# Mutating a minibinder against a bacterial ABM domain

The binder covered a mostly helical surface of a bacterial ABM domain-containing protein, where small nonpolar side chains lay among charged ones beside a loop and a strand. The starting design, 90 residues long, met this surface with its second and fourth helices.

Target sequence: MAVTLRYVFSIPTAKEGEFTKWLHEEKASLNEQPGLIGGKVYKSIQADSKFNFINVAIWESEEQYRQAYEKHVPRAKARLVELGAEITRGSYQVALEY

Starting binder: SIAEALADEVEQVLRENPDLTEEDRVQLFAGLMLGFRNGKLPPSPISAEARGRLQAHLTALRAENPGASDEEKDDIMVEILSAALREYRQ

This is the structural model for those sequences.
């Protein structure tokens, strides 16, 4: 069953450039992961948003997502900590389509 | 608490090593996350004495969390490292 993974980030304003550079470096590895259907990273258009970036990714299954993340998670989380990021994550199914 | 003691020790190690690069700090933090999962702190760009202090705290933290999954351990360590880094950067 396909799942929607959502990461919500609060990235310090001074670190936004470093964060996006890192995302571009990570993109190639993400695109090689089995089960990733696709993803987007959205930047808030509001100037003072506390949560200024959102990643939405669709995976074929939660298990494939988990396997990919276990492979990369310690280094990715270490980078986010070093950037001073706050992170909230979750996985979702479609509850309503319109 | 053991988590607070480890955060204090991480902060102290950062203050002892002000010349660590961003990549060195990322490596240290990733090592602590892996060490919490696996039991042993991997090699890092700090002294053996500092690693020993971190290892002792890590061992105590593992004993306090015997049933924690790898994901739960990661979340705990993110909180500890984030707290330490906030104090270091103040």
């Amino acid at each position: 069953m396909a799942v929607t993974l959502r990461y919500v980030f609060s990235i310090p304003t001074a670190k936004e450039g470093e964060f996006t550079k890192w995302l571009h470096e990570e993109k190639a590895s993400l695109n090689e992961q089995p089960g990733l259907i696709g993803g987007k990273v959205y930047k808030s258009i509001q100037a003072d948003s506390k949560f200024n970036f959102i990643n939405v990714a669709i995976w074929e299954s939660e298990e494939q997502y988990r396997q990919a993340y276990e492979k990369h998670v310690p280094r990715a989380k270490a980078r986010l900590v070093e950037l001073g990021a706050e992170i909230t994550r979750g996985s979702y199914q479609v509850a309503l389509e319109y | 608490s053991i988590a607070e003691a480890l955060a204090d020790e991480v902060e102290q190690v950062l203050r002892e090593n002000p010349d660590l690069t961003e990549e060195d700090r990322v490596q240290l933090f990733a090592g602590l996350m892996l060490g919490f999962r696996n039991g042993k702190l991997p090699p890092s760009p700090i002294s053996a004495e500092a690693r020993g202090r971190l290892q002792a705290h890590l061992t105590a933290l593992r004993a306090e969390n015997p049933g924690a999954s790898d994901e739960e351990k990661d979340d705990i360590m993110v909180e500890i490292l984030s707290a330490a880094l906030r104090e270091y950067r103040q």

Binding was never measured; all structures and outcomes here came from computational prediction. Each step mutated the baseline, the best design up to that point.

## Step 1: E23W and V26Y

On binder helix 2, E23 formed salt bridges with target R75 and R79, while V26 packed against target R75, A78, R79 and E82. Once both were replaced, the binder was predicted to bind far more loosely. W23 found no steady contact, and Y26 lost target R75. The missing charge pairs, the added bulk or both may have been responsible.

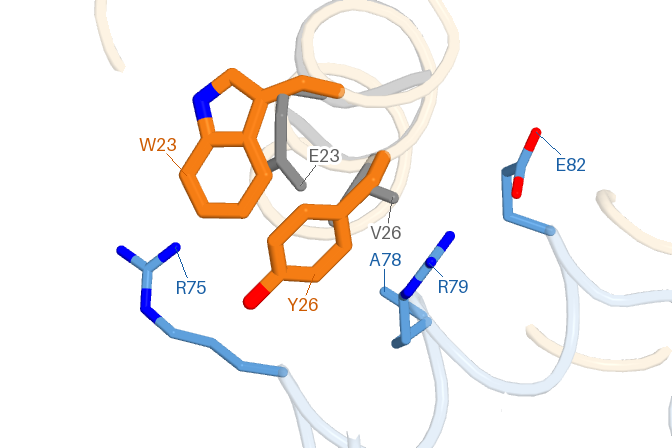
V26Y and E23W beside target R75, A78, R79 and E82, with old side chains gray, new ones orange and target residues blue. Here and below, any dashes link polar atoms that lie close in one sampled model; the discussion ignores those that don't recur across predictions.

## Step 2: E22K and R37N

Binder E22 paired with target R79 but lay near the acidic E18 and E82; binder R37, further along helix 2, touched target P74. The variant showed essentially unchanged predicted binding. K22 bridged to target E18 instead, and N37 had no steady partner. One salt bridge may simply have replaced another.

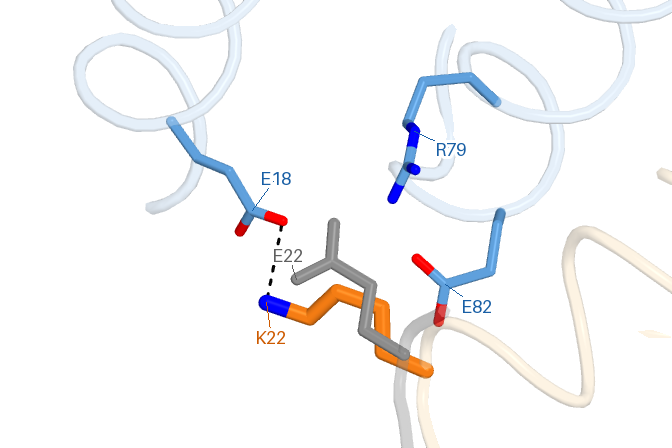
E22K with target E18, R79 and E82.

## Step 3: V26E, M33V and P66G

Binder V26 lay against the target helix, M33 touched target P74 and K77, and the binder's loop residue P66 made no steady contact. Against this variant, the baseline was predicted to remain the better binder. E26 bridged to target R79, but binder E22 and E23 lost their bridges to it, and V33 no longer reached target K77. The new acid seemed to compete for an arginine that already had partners.

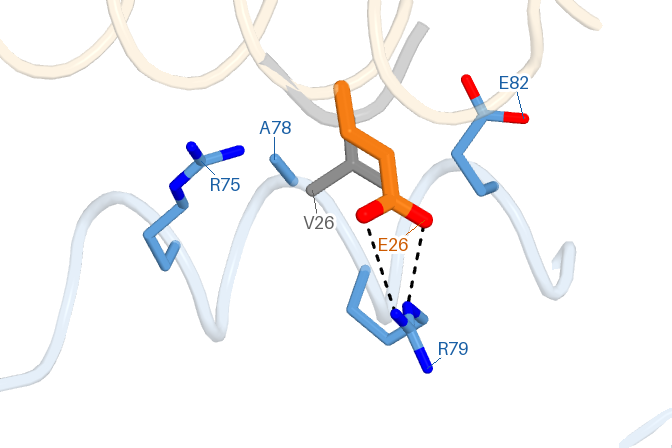
V26E with target R75, A78, R79 and E82.

## Step 4: E22Q and L85Y

Binder E22 sat among target E18, R79 and E82, and L85, on helix 4, packed against target V81 and E82. When the pair was introduced, the modelled complex was about as tight as before. Q22 hydrogen-bonded to all three neighbours and Y85 to target E82, while binder R89 lost its bonds to E82 and binder V78 left target V81. Gains and losses apparently balanced.

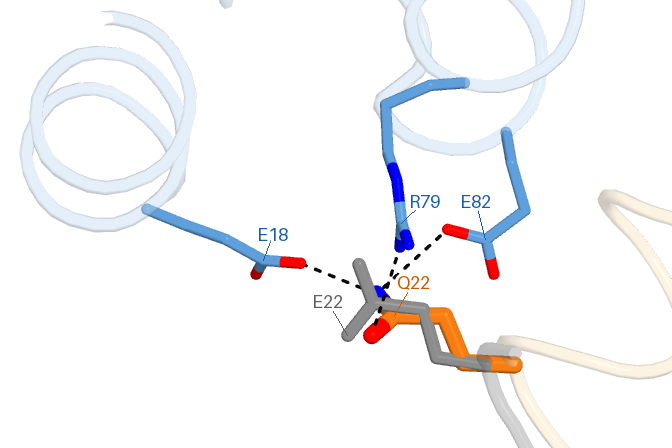
E22Q with target E18, R79 and E82.

## Step 5: V26E, V78E and L85A

All three binder residues offered nonpolar packing: V26 around target A78, V78 on target K77 and V81, and L85 on target V81 and E82. With these mutations, the binder was expected to hold more loosely. It adopted a different pose, with E26 bridging to target K77 and R89, E78 bridging to target R75, and A85 making no steady contact. The acids probably favored basic partners over the original nonpolar seats.

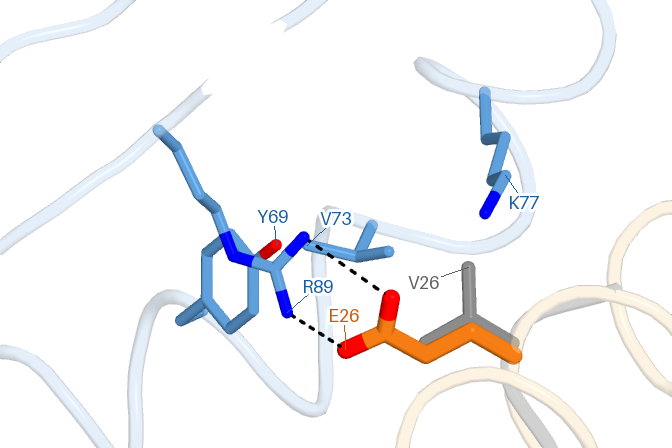
V26E with target Y69, V73, K77 and R89, the old binder laid onto the new pose.

## Step 6: V26F and E71K

Binder V26 rested around target A78, and E71, on helix 4, formed a salt bridge with target R89. The variant showed much poorer predicted binding and could not be placed reliably. Phenylalanine may have crowded the valine's site, and lysine would have put a positive charge opposite an arginine.

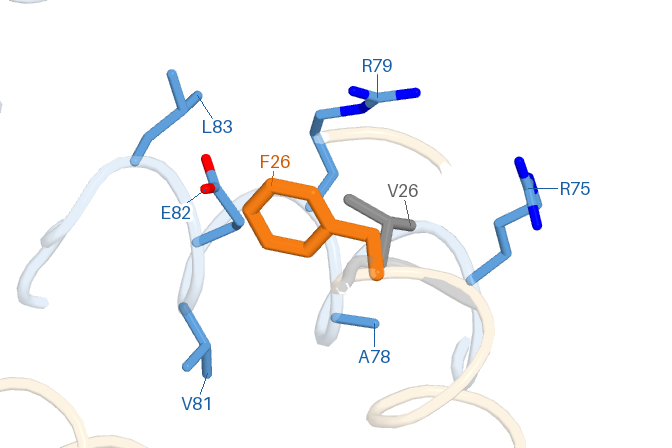
V26F laid onto the earlier pose, with target R75, A78, R79, V81, E82 and L83.

## Step 7: E23W, R25N and R89H

Binder E23 paired with target R75 and R79, while binder R25 and R89 both bridged to target E82. The baseline was predicted to outperform this variant by far. No dependable pose emerged, plausibly because three charged partners of the target had been removed together.

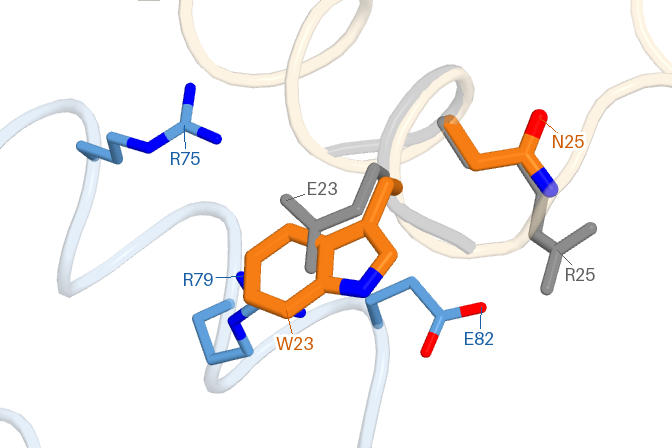
E23W and R25N laid onto the earlier pose, with target R75, R79 and E82.

## Step 8: E23W and L85N

Binder E23 engaged the two target arginines, and L85 covered target V81 and E82. When both were mutated, the computed complex was far weaker, its arrangement uncertain. Every W23 variant had fared badly, suggesting that the arginines favored an acid there, though W23 was never tested alone.

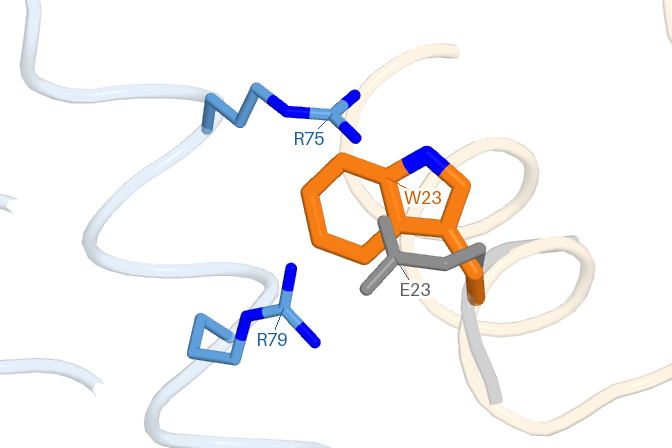
E23W laid onto the earlier pose, with target R75 and R79.

## Step 9: R25H and L85R

Binder R25 bridged to target E82, and L85 packed on target V81 and E82. With both mutations in place, the binder was predicted to bind much as before. H25 hydrogen-bonded to target E82, and R85 to the target backbone at V81 and E82, though close to the like-charged K15. Binder E22 switched from target R79 to K15. This edge seemed able to accept alternative polar contacts.

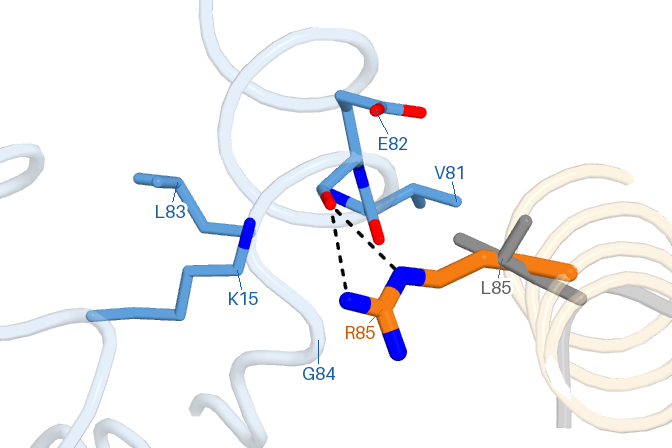
L85R with target K15, V81, E82, L83 and G84.

## Step 10: E23D and V78Y

Binder E23 reached target R75 and R79, and V78 touched target K77 and V81. The variant showed better predicted binding and became the baseline. D23 kept only the R79 bridge. Y78 extended its packing to target L80 and I87 and hydrogen-bonded to the backbone of target A85, while binder L81 gained contact with target V81. The ring probably filled a nonpolar patch beyond valine's reach, although the two mutations were not separated.

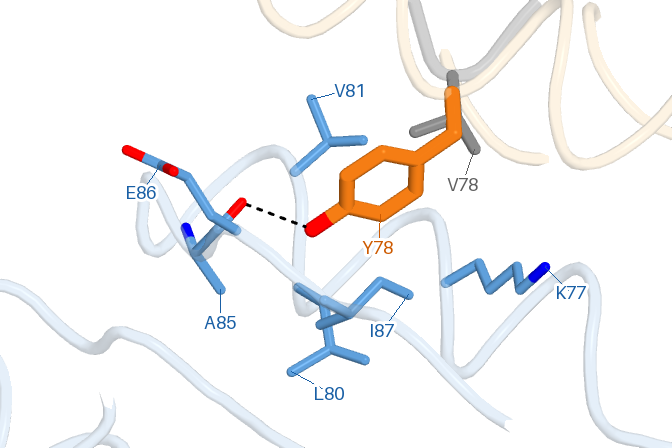
V78Y with target K77, L80, V81, A85, E86 and I87.

## Step 11: E22Y and Y78L

Binder E22 lay near target E18 and E82, and Y78 spanned target K77, L80, V81 and I87. The baseline was expected to be a far better binder than this variant, for which no pose was convincing. Leucine may have covered the patch less well than a ring, but Y22 could also have contributed.

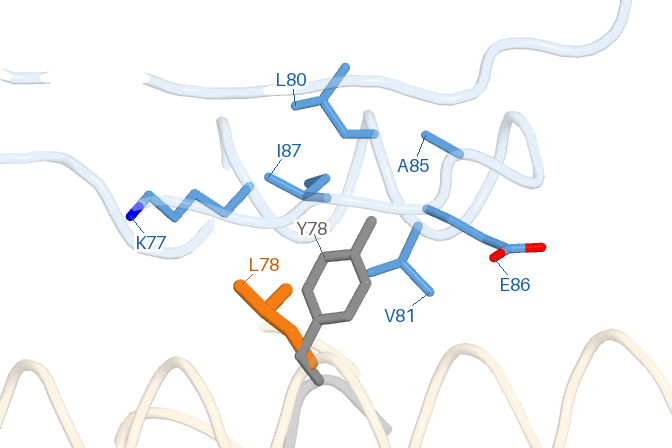
Y78L with target K77, L80, V81, A85, E86 and I87.

## Step 12: S82W and L85W

On helix 4, binder S82 only grazed target V81 and A85, while L85 packed on target V81 and E82. When the tryptophans were introduced, the predicted complex was far weaker. W82 hydrogen-bonded to the target backbone at G84 and A85, and W85 at V81 and E82, but binder R89 lost its bonds to target E82. The contacts did not explain so large a drop, since step 4 had tolerated that loss.

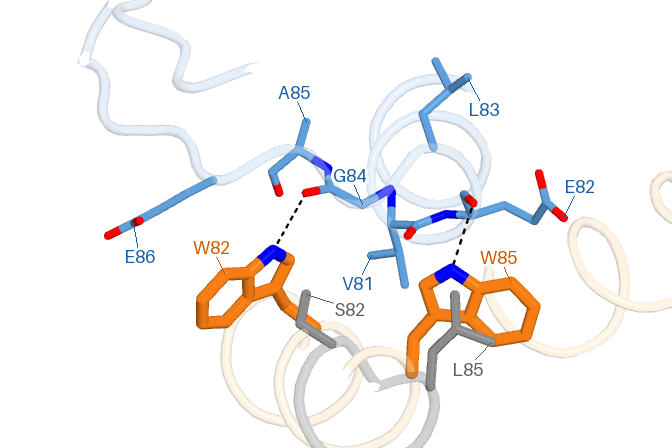
L85W and S82W with target V81, E82, L83, G84, A85 and E86.

## Step 13: F29E and A30G

In the middle of helix 2, binder F29 packed on target A78, V81 and E82, and A30 touched target R75. Once mutated, the binder was predicted to hold far more loosely, without a reliable pose. Glutamate would have replaced nonpolar packing with a charge beside target E82, and glycine may have loosened the helix.

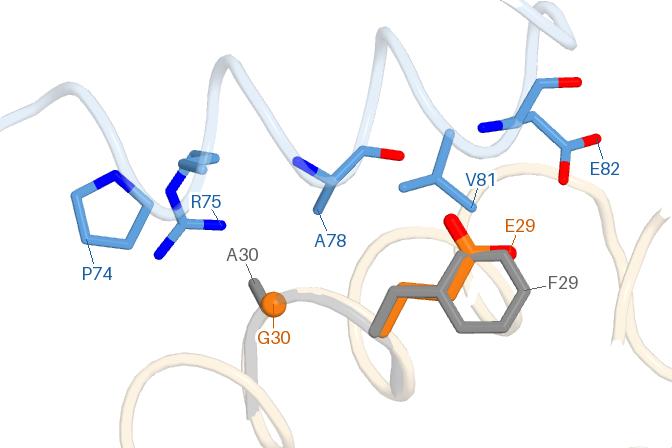
F29E and A30G laid onto the earlier pose, with target P74, R75, A78, V81 and E82.

## Step 14: V26E and Y78V

Binder V26 touched target A78, R79 and E82, and Y78 covered the patch around target L80 and I87. The variant showed much poorer computed binding, and its placement was uncertain. Restoring valine presumably gave up the ring's reach, while E26 again brought charge to a packing position.

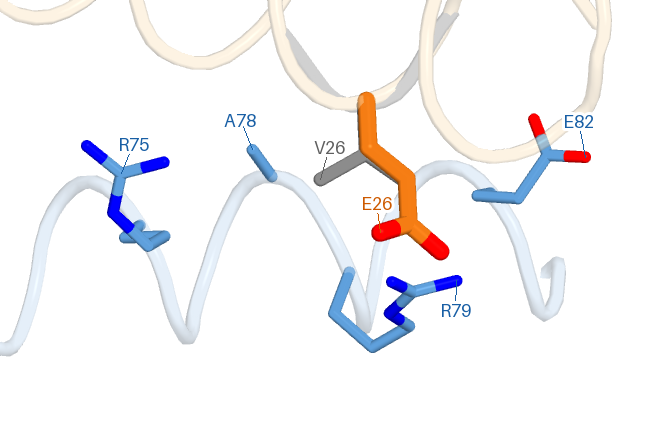
V26E laid onto the earlier pose, with target R75, A78, R79 and E82.

## Step 15: D23Y, Y78R and L81V

Binder D23 paired with target R79, Y78 filled the nonpolar patch, and L81 touched target V81. The baseline was predicted to beat this variant by a wide margin. No trustworthy pose appeared. The lost acid, the shorter side chain at binder position 81 and an arginine near target K77 were all possible causes.

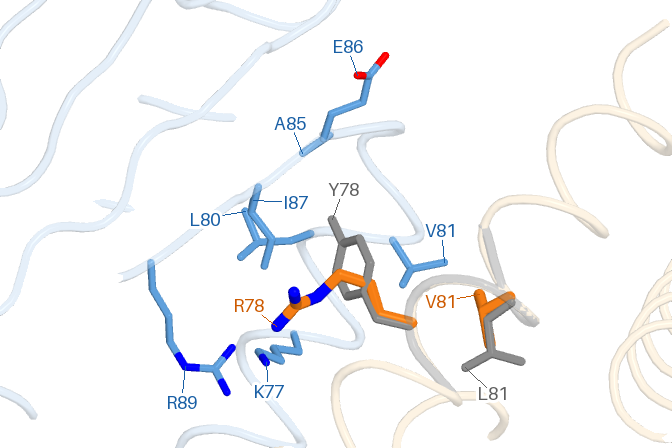
Y78R and L81V laid onto the earlier pose, with target K77, L80, V81, A85, E86, I87 and R89.

## Step 16: M33F, E71D and S82K

Binder M33 packed on target P74 and K77, E71 now touched target Y69, and S82 skimmed target V81 and A85. When all three changed, the modelled complex was weaker. F33 added target A78 and V81, D71 bonded to target Y69 and R89, and K82 remained peripheral. Binder D74 replaced D75 as the partner of target K77, and binder R37 lost its hydrogen bond to the backbone of target E70. These shifts offered no clear explanation.

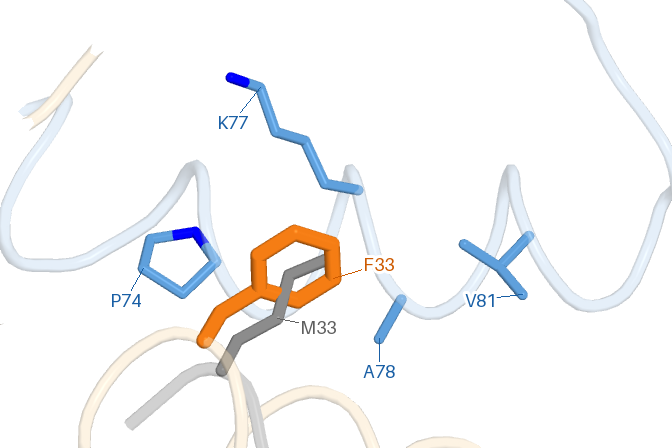
M33F with target P74, K77, A78 and V81.

## Step 17: A30M, Y78F and L85A

Binder A30 touched target R75, Y78 packed on the patch and bonded to the backbone of target A85, and L85 lay on target V81 and E82. With these mutations, the binder was predicted to bind more tightly, and it became the baseline. M30 stayed on target R75, and F78 kept the ring's packing without the hydrogen bond. Binder A85 hardly reached target V81, and binder D74 gained contact with target V73. The tyrosine hydroxyl thus seemed dispensable, though no single mutation could be credited.

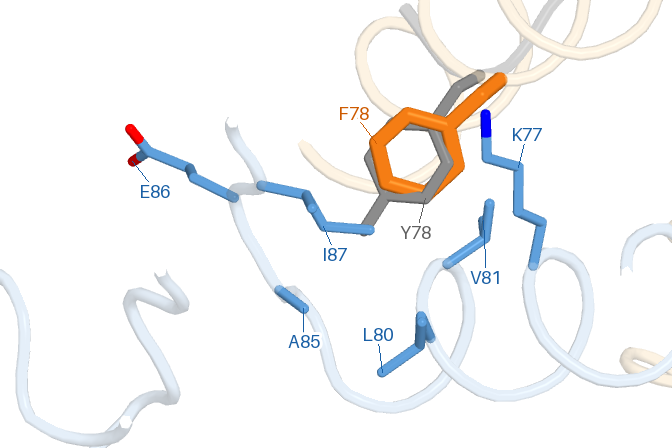
Y78F with target K77, L80, V81, A85, E86 and I87.

## Step 18: R25H and F78R

Binder R25 bridged to target E82, and F78 packed on target K77, L80, V81 and I87. The variant showed far poorer predicted binding and had no credible pose. Because H25 had been tolerated in step 9, the likelier cause was the arginine, placed on nonpolar surface near target K77.

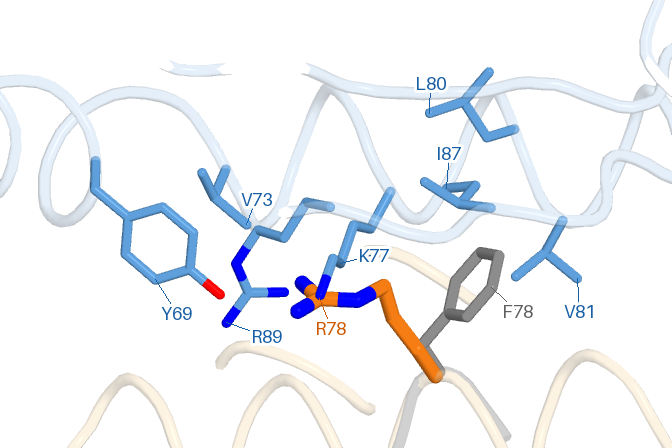
F78R laid onto the earlier pose, with target Y69, V73, K77, L80, V81, I87 and R89.

## What the predictions favored

The best design came from step 17 and carried E23D, A30M, V78F and L85A relative to the start. It was predicted to bind far better than the starting binder, with a confidently modelled interface.

Final binder: SIAEALADEVEQVLRENPDLTEDDRVQLFMGLMLGFRNGKLPPSPISAEARGRLQAHLTALRAENPGASDEEKDDIMFEILSAAAREYRQ

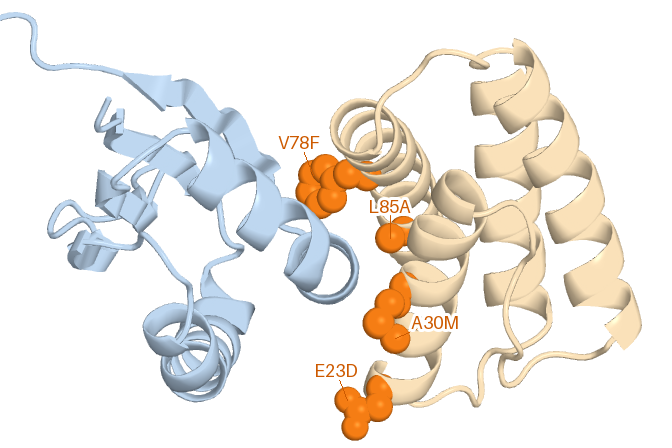
The whole final complex, with the target pale blue, the binder pale orange and side chains that differ from the start as orange spheres.

The predictions favored an aromatic ring at binder position 78, covering target K77, L80, V81 and I87; both improvements had one. Binder V26, F29, M30, M33, L34 and L81 supplied further nonpolar packing along the target helix from P74 to E82. Around this core, the favored design matched charges: binder D23 faced target R79, binder E71 and D75 faced target R89, with D75 also reaching K77, and binder R25 and R89 faced target E82. Binder positions 22, 37 and 85 accepted some substitutions.

With the caveat that mutations always came in groups, the predictions argued against charged or aliphatic replacements for the ring at binder position 78, aromatics at 23, aromatics or glutamate in place of the small valine at 26, an acid at 29, lysine at 71, and paired tryptophans at 82 and 85.